Shaping a minibinder for an Acinetobacter helix-turn-helix protein

How does a small protein hold on to a surface that mixes positive charges, aromatic rings and exposed backbone? Charged and polar groups are already comfortable in water, so a binder that covers them has to offer new partners while also fitting the nonpolar surface in between. That is the problem posed by our target, a DNA-binding helix-turn-helix protein from Acinetobacter.

Here is the target: MSTTATPSPYKFPRRNTYPAAILSELLDGKRITNAQMMDKLNCPHAASVMGHLRNACHWGVLIRDRTKSTYSGLGELTHEKEYWLDGKDIVDLKASDPRVEKFLKANRKS

And here is the starting binder, 63 residues long: QSFIERIQRLAEEEDAAGDDRMYNYYYTLLIAIREETDDPNSIRLIEAFFDKKGDYYDELENN

Every verdict on binding comes from a computed assessment of a predicted structure, so neither structures nor outcomes are measured. Each round mutates the template, meaning the best binder so far, and is compared with it.

Round 1. We begin with I31->S, and the modelled interaction gets weaker. In the template, I31 on helix 2 nestles among the target's P19, S48, V49 and H52. With serine, the binder cannot be placed reliably, probably because a small polar group is a poor substitute on this largely nonpolar patch.

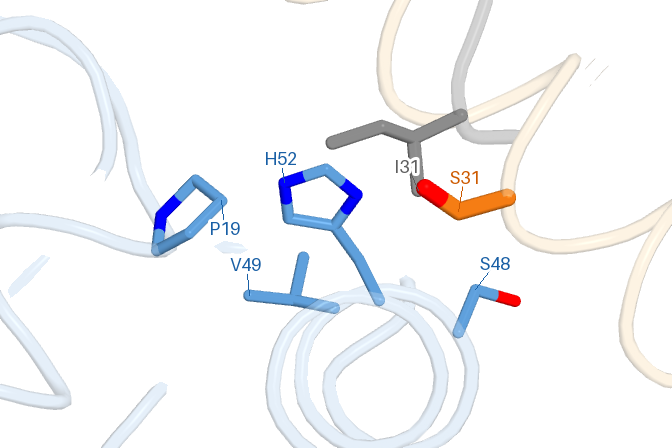
I31->S is shown with the old side chain in gray, the new one in orange, and target residues P19, S48, V49 and H52 in blue. The close-ups each come from a single predicted structure, whose polar contacts are dashed; a bond that most other predictions lack is treated as absent in the text.

Round 2. With E35->L, the modelled interaction weakens. The glutamate, a turn farther along helix 2, rests against the target's S48, whereas the leucine variant has no dependable binding geometry. A branched, oily side chain may sit badly against that small polar residue.

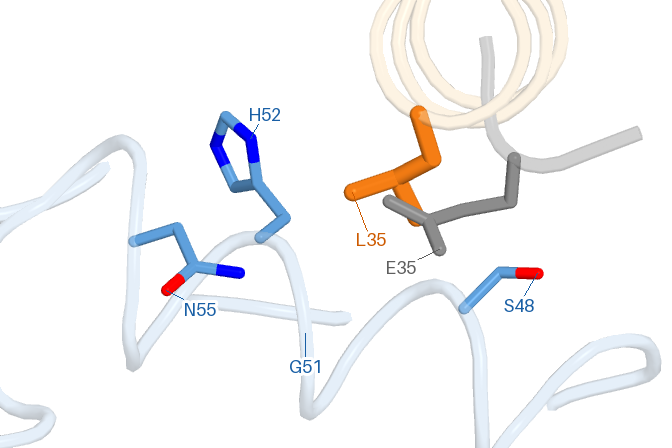
E35->L is shown with target residues S48, G51, H52 and N55.

Round 3. D55->F gives a weaker modelled interaction. D55, in the loop after helix 3, lies against the target's K11, and the variant's placement is uncertain. Losing a negative charge beside a lysine may matter in this template.

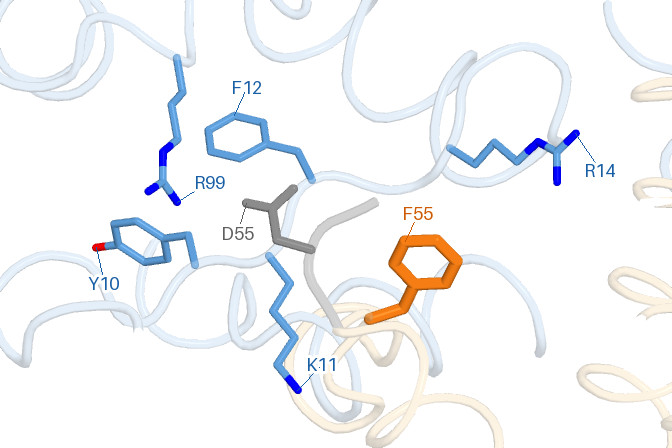
D55->F is laid onto the template's pose, beside target residues Y10, K11, F12, R14 and R99.

Round 4. Next comes I31->T + Y56->E, which weakens the modelled interaction. In the template, I31 covers the patch around the target's V49, while loop residue Y56 leans on the target's R14 and shares a backbone hydrogen bond with its F12. No convincing arrangement emerges for the variant. Both mutations remove nonpolar surface, and either could be responsible.

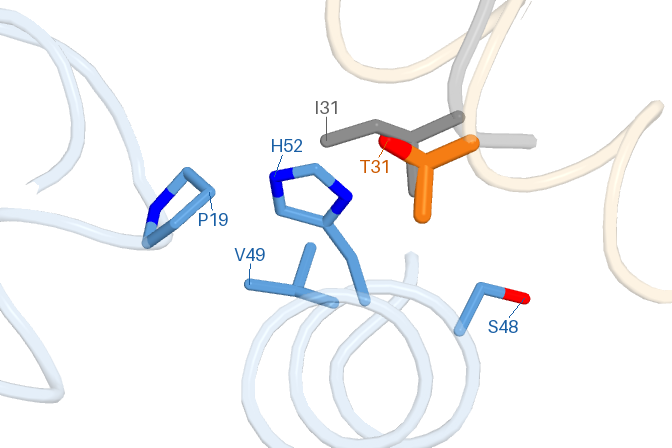
I31->T is shown with target residues P19, S48, V49 and H52.

Round 5. F50->H leaves the modelled interaction about the same. Either ring, projecting from helix 3, meets the target's H52, which suggests some tolerance here. Elsewhere, binder Y27 and Y57 gain contacts while D55 loses the target's K11. We keep the starting template.

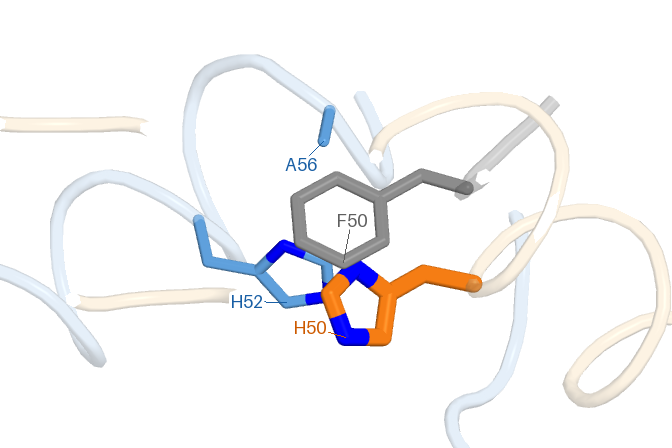
F50->H is shown with target residues H52 and A56.

Round 6. Under I31->H + F50->H, the modelled interaction gets weaker. Both original side chains touch the target's H52, and the new contacts cannot be read with confidence. Since F50->H alone changes little, suspicion falls on position 31, where a polar ring probably fits less well than isoleucine.

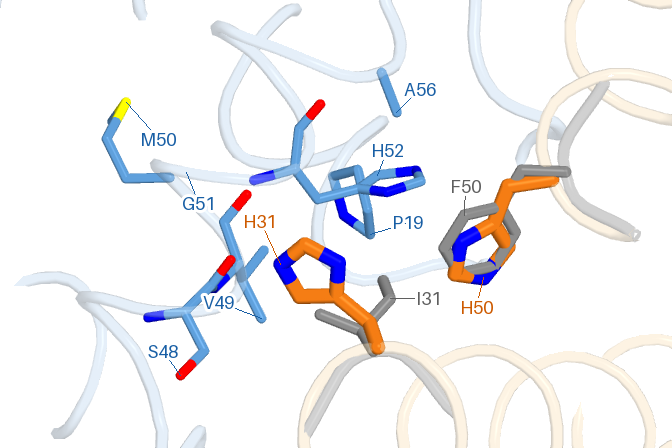
I31->H + F50->H is laid onto the template's pose, with target residues including P19, S48, V49, H52 and A56.

Round 7. N24->H + N62->H makes the modelled interaction weaker. N24, on helix 2, hydrogen-bonds to the target's backbone at N16 and Y18, while N62 in the binder's tail has no regular partner. The variant's position is unresolved. Histidine may be unable to reproduce the amide's bonds at 24, though neither mutation is tested alone.

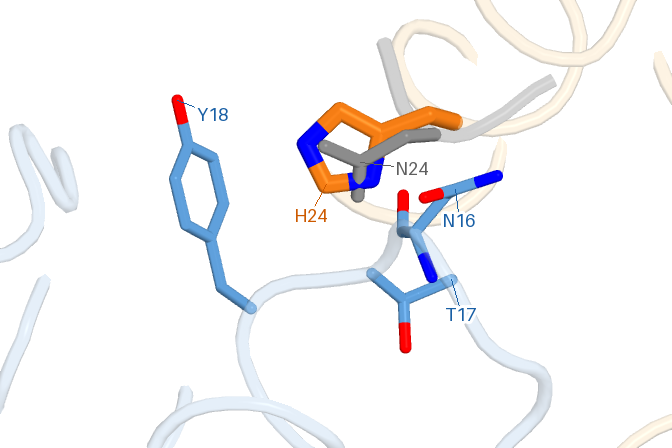
N24->H is shown with target residues N16, T17 and Y18.

Round 8. With E35->A, the modelled interaction gets much stronger. Glutamate rests on the target's S48, and alanine only grazes it, so added contact is not the explanation. Given that leucine fares poorly here, a small side chain may simply let helix 2 settle comfortably. This variant becomes the template.

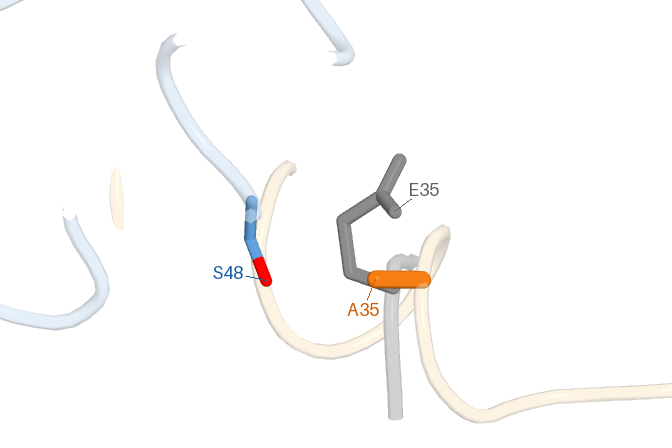
E35->A is shown with target residue S48.

Round 9. Y23->F + L60->E greatly strengthens the modelled interaction. On helix 2, the ring at 23 stays against the target's R14 and T17, while neither residue at loop position 60 holds a lasting contact. Among other shifts, binder G54 gains a backbone hydrogen bond with the target's R14. Shedding a hydroxyl may make the ring easier to bury, and glutamate may suit the positive surface, but we cannot divide the credit. Both mutations carry forward.

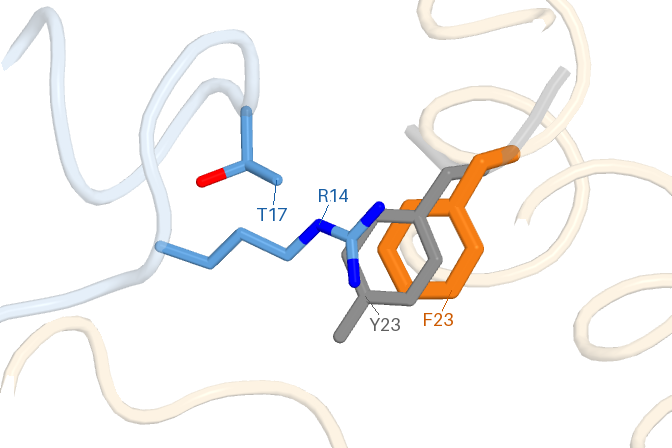
Y23->F is shown with target residues R14 and T17.

Round 10. After I31->L + K53->V, the modelled interaction is much weaker. Leucine keeps the target's P19, V49 and H52 but loses S48. Position 53, on helix 3, only brushes the target's R14 before and after. The binder shifts, and its G54 and Y56 lose their backbone bonds to the target's R14 and F12. Altered branching at 31 or a stiffer backbone at 53 could disturb that alignment.

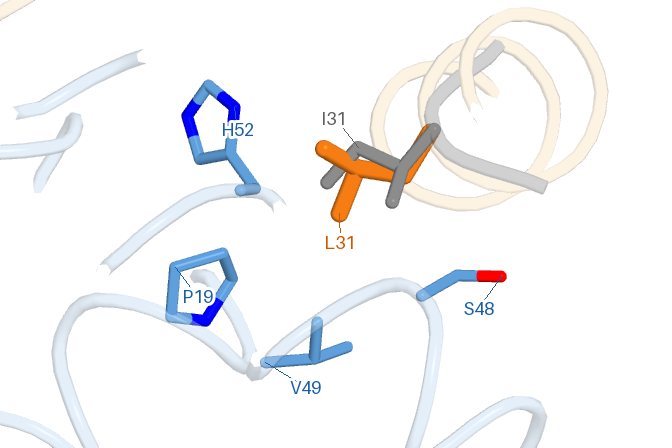
I31->L is shown with target residues P19, S48, V49 and H52.

Round 11. D15->T + F50->W + E61->L yields a weaker modelled interaction. On helix 1, position 15 trades its salt bridge with the target's R14 for a hydrogen bond and packing. Tryptophan keeps phenylalanine's target partners, H52 and A56, and L61 in the tail newly reaches the target's F12, R99, K102 and F103. The lost charge pair may outweigh that added contact, although the effects are entangled.

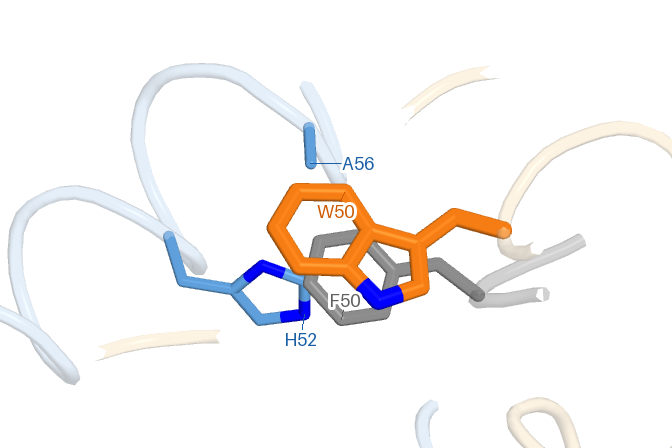
F50->W is shown with target residues H52 and A56.

Round 12. D55->F returns on the current template, and the modelled interaction is essentially unchanged. Here aspartate only skims the target's K11, F12 and R14. Phenylalanine settles against the target's K11 and C57, while binder Y27 and Y56 lose some packing, perhaps offsetting the gain. The template stays, but compare round 3: a mutation's effect depends on its background.

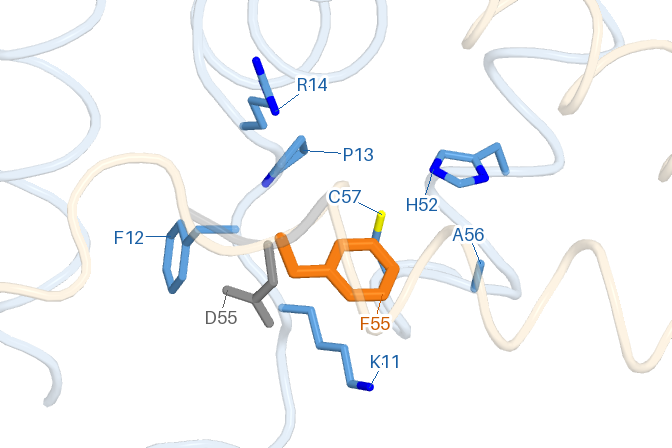
D55->F is shown with target residues K11, F12, P13, R14, H52, A56 and C57.

Round 13. With L29->E + D55->F + D58->Y, the modelled interaction grows stronger. Neither L29 on helix 2 nor D58 in the loop engages the target consistently in the template. Now E29 just reaches the target's H45, F55 meets its K11 and C57, and Y58 lies among its F12, R99, K102 and F103. Because D55->F alone is neutral, the gain seems to need at least one of the others. Tyrosine is a plausible contributor, since it suits both aromatic neighbours and the long stems of basic residues. All three mutations join the template.

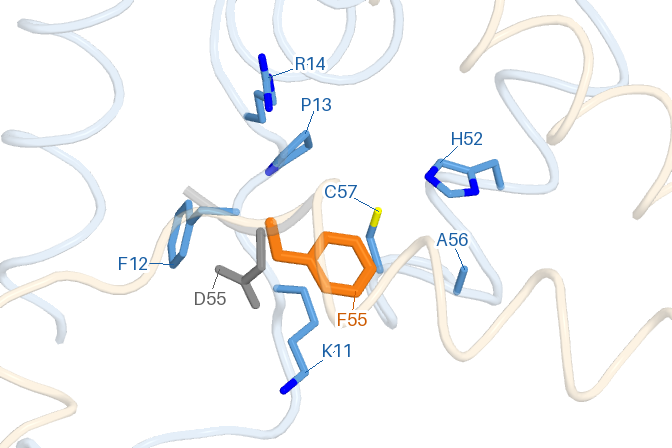
D55->F is shown among target residues K11, F12, P13, R14, H52, A56 and C57.

Round 14. T28->Y sharply weakens the modelled interaction. Threonine, on helix 2, touches the target's Y18. Tyrosine also reaches the target's C43, P44, H45 and V49 and hydrogen-bonds to the backbone of H45, but binder A32 loses its own contact with that histidine. The large ring may prop the helix away from the surface.

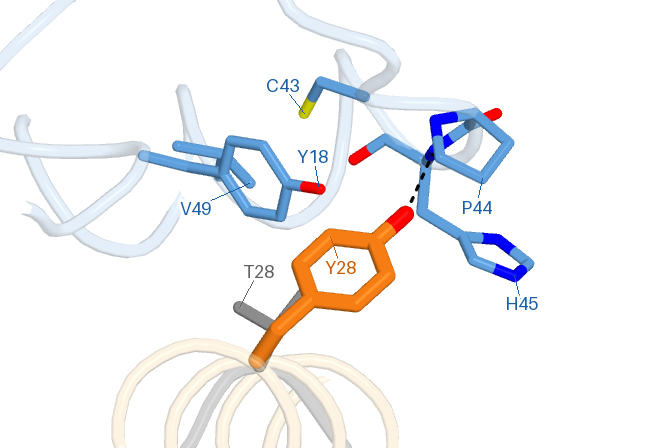
T28->Y is shown with target residues Y18, C43, P44, H45 and V49.

Round 15. For A32->T + Y58->L, the modelled interaction comes out weaker. Position 32, on helix 2, still touches the target's H45. Leucine at 58 keeps the target's F12 and R99 but gives up K102 and F103. Its shorter reach is a reasonable explanation, though threonine's extra bulk could also contribute.

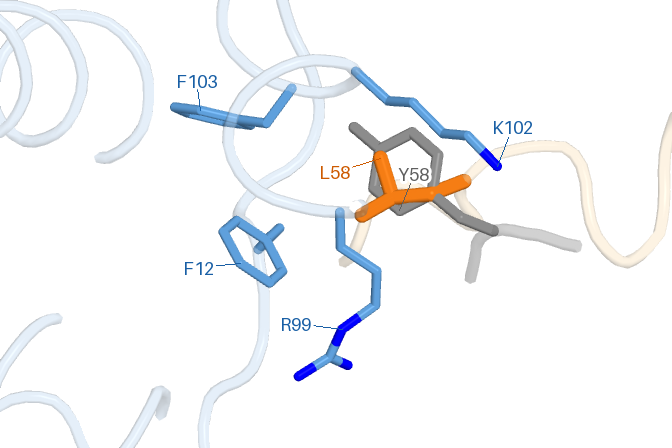
Y58->L is shown with target residues F12, R99, K102 and F103.

Round 16. D15->N + Y58->W leaves the modelled interaction far weaker. Asparagine reduces the salt bridge with the target's R14 to a hydrogen bond, while tryptophan retains tyrosine's partners. Binder Y57 gains a backbone bond to the target's F12, but binder K53 and G54 lose theirs to R14. As in round 11, the missing charge may be costly, and the larger ring may also displace the loop.

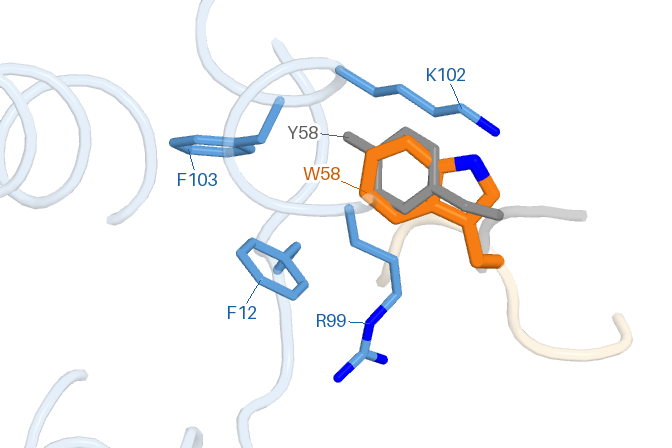
Y58->W is shown with target residues F12, R99, K102 and F103.

Round 17. With E29->R + G54->I, the modelled interaction weakens greatly. Arginine loses glutamate's faint contact with the target's H45. Isoleucine lacks glycine's backbone bond to the target's R14, and the binder's K53 and Y56 lose their backbone bonds too. Glycine may permit a loop shape that isoleucine resists, and added positive charge may be unwelcome on this target.

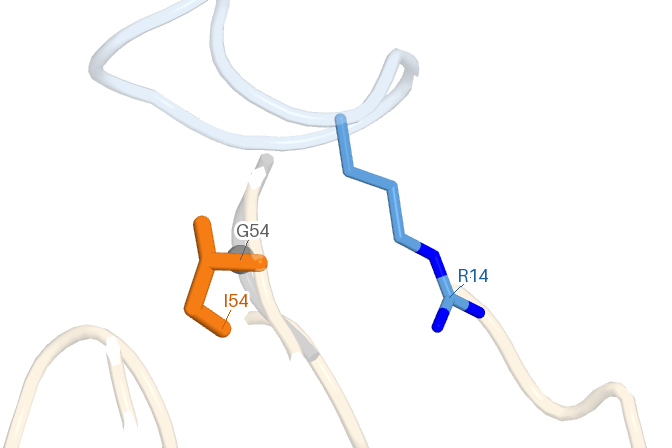
G54->I is shown with target residue R14.

Round 18. Y27->T + I31->Y + K53->Y produces a much weaker modelled interaction. In the template, Y27 on helix 2 lies against the target's H52 and hydrogen-bonds to it, I31 fills the adjoining patch, and K53 makes a backbone bond with the target's R14. The variant has no trustworthy placement. Threonine may be too short at 27, or tyrosine too large at 31, but no single cause is isolated.

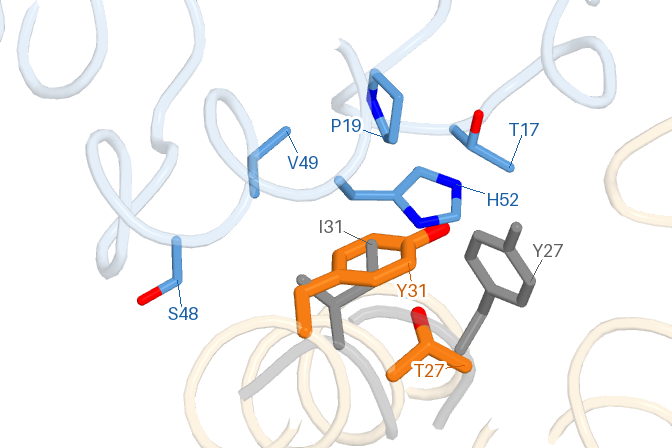
Y27->T + I31->Y is shown with target residues T17, P19, S48, V49 and H52.

The best design overall is the template from round 13, whose modelled interaction is much stronger than that of the start. It carries Y23->F + L29->E + E35->A + D55->F + D58->Y + L60->E.

Here is its sequence: QSFIERIQRLAEEEDAAGDDRMFNYYYTELIAIRAETDDPNSIRLIEAFFDKKGFYYYEEENN

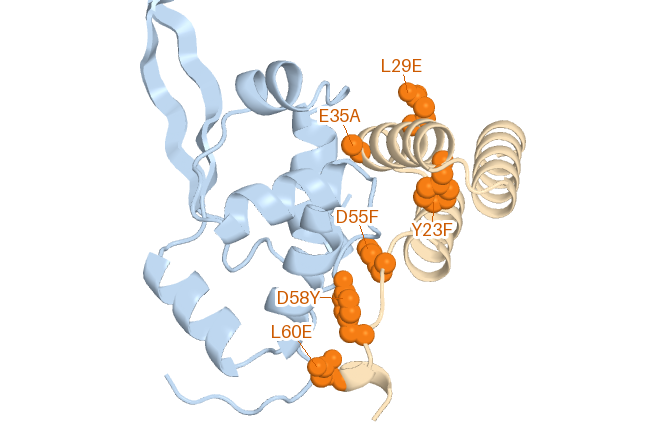
The whole final complex has the target in pale blue and the binder in pale orange, with side chains that differ from the start as orange spheres.

So what does this target want from a binder? Along helix 2, the predictions favor close fit: isoleucine at 31 against the target's P19, S48, V49 and H52, with compact residues at 28, 32 and especially 35. In the best model, that helix also offers phenylalanine at 23 to the target's R14 and T17, asparagine at 24 to the backbone of its Y18, and tyrosine at 27 to its H52. At binder position 50, phenylalanine and histidine appear about equally suitable.

Around the target's R14, the favored designs keep aspartates at 15 and 20 for salt bridges, along with glycine at 54 in a loop that pairs with the target's backbone. They place tyrosine at 58 between the target's aromatic and basic residues, and in the final model the binder's E60 and E61 form salt bridges with the target's K102 and R99, respectively.

The predictions argue against replacing the binder's I31 or adding bulk at 28 or 35. Less directly, since those mutations come in combinations, they also discourage neutralizing its D15 or replacing its N24, Y27, G54 or Y58. Above all, they favor preserving the seating of the helix and the backbone pairing of the loop over simply touching more of the target.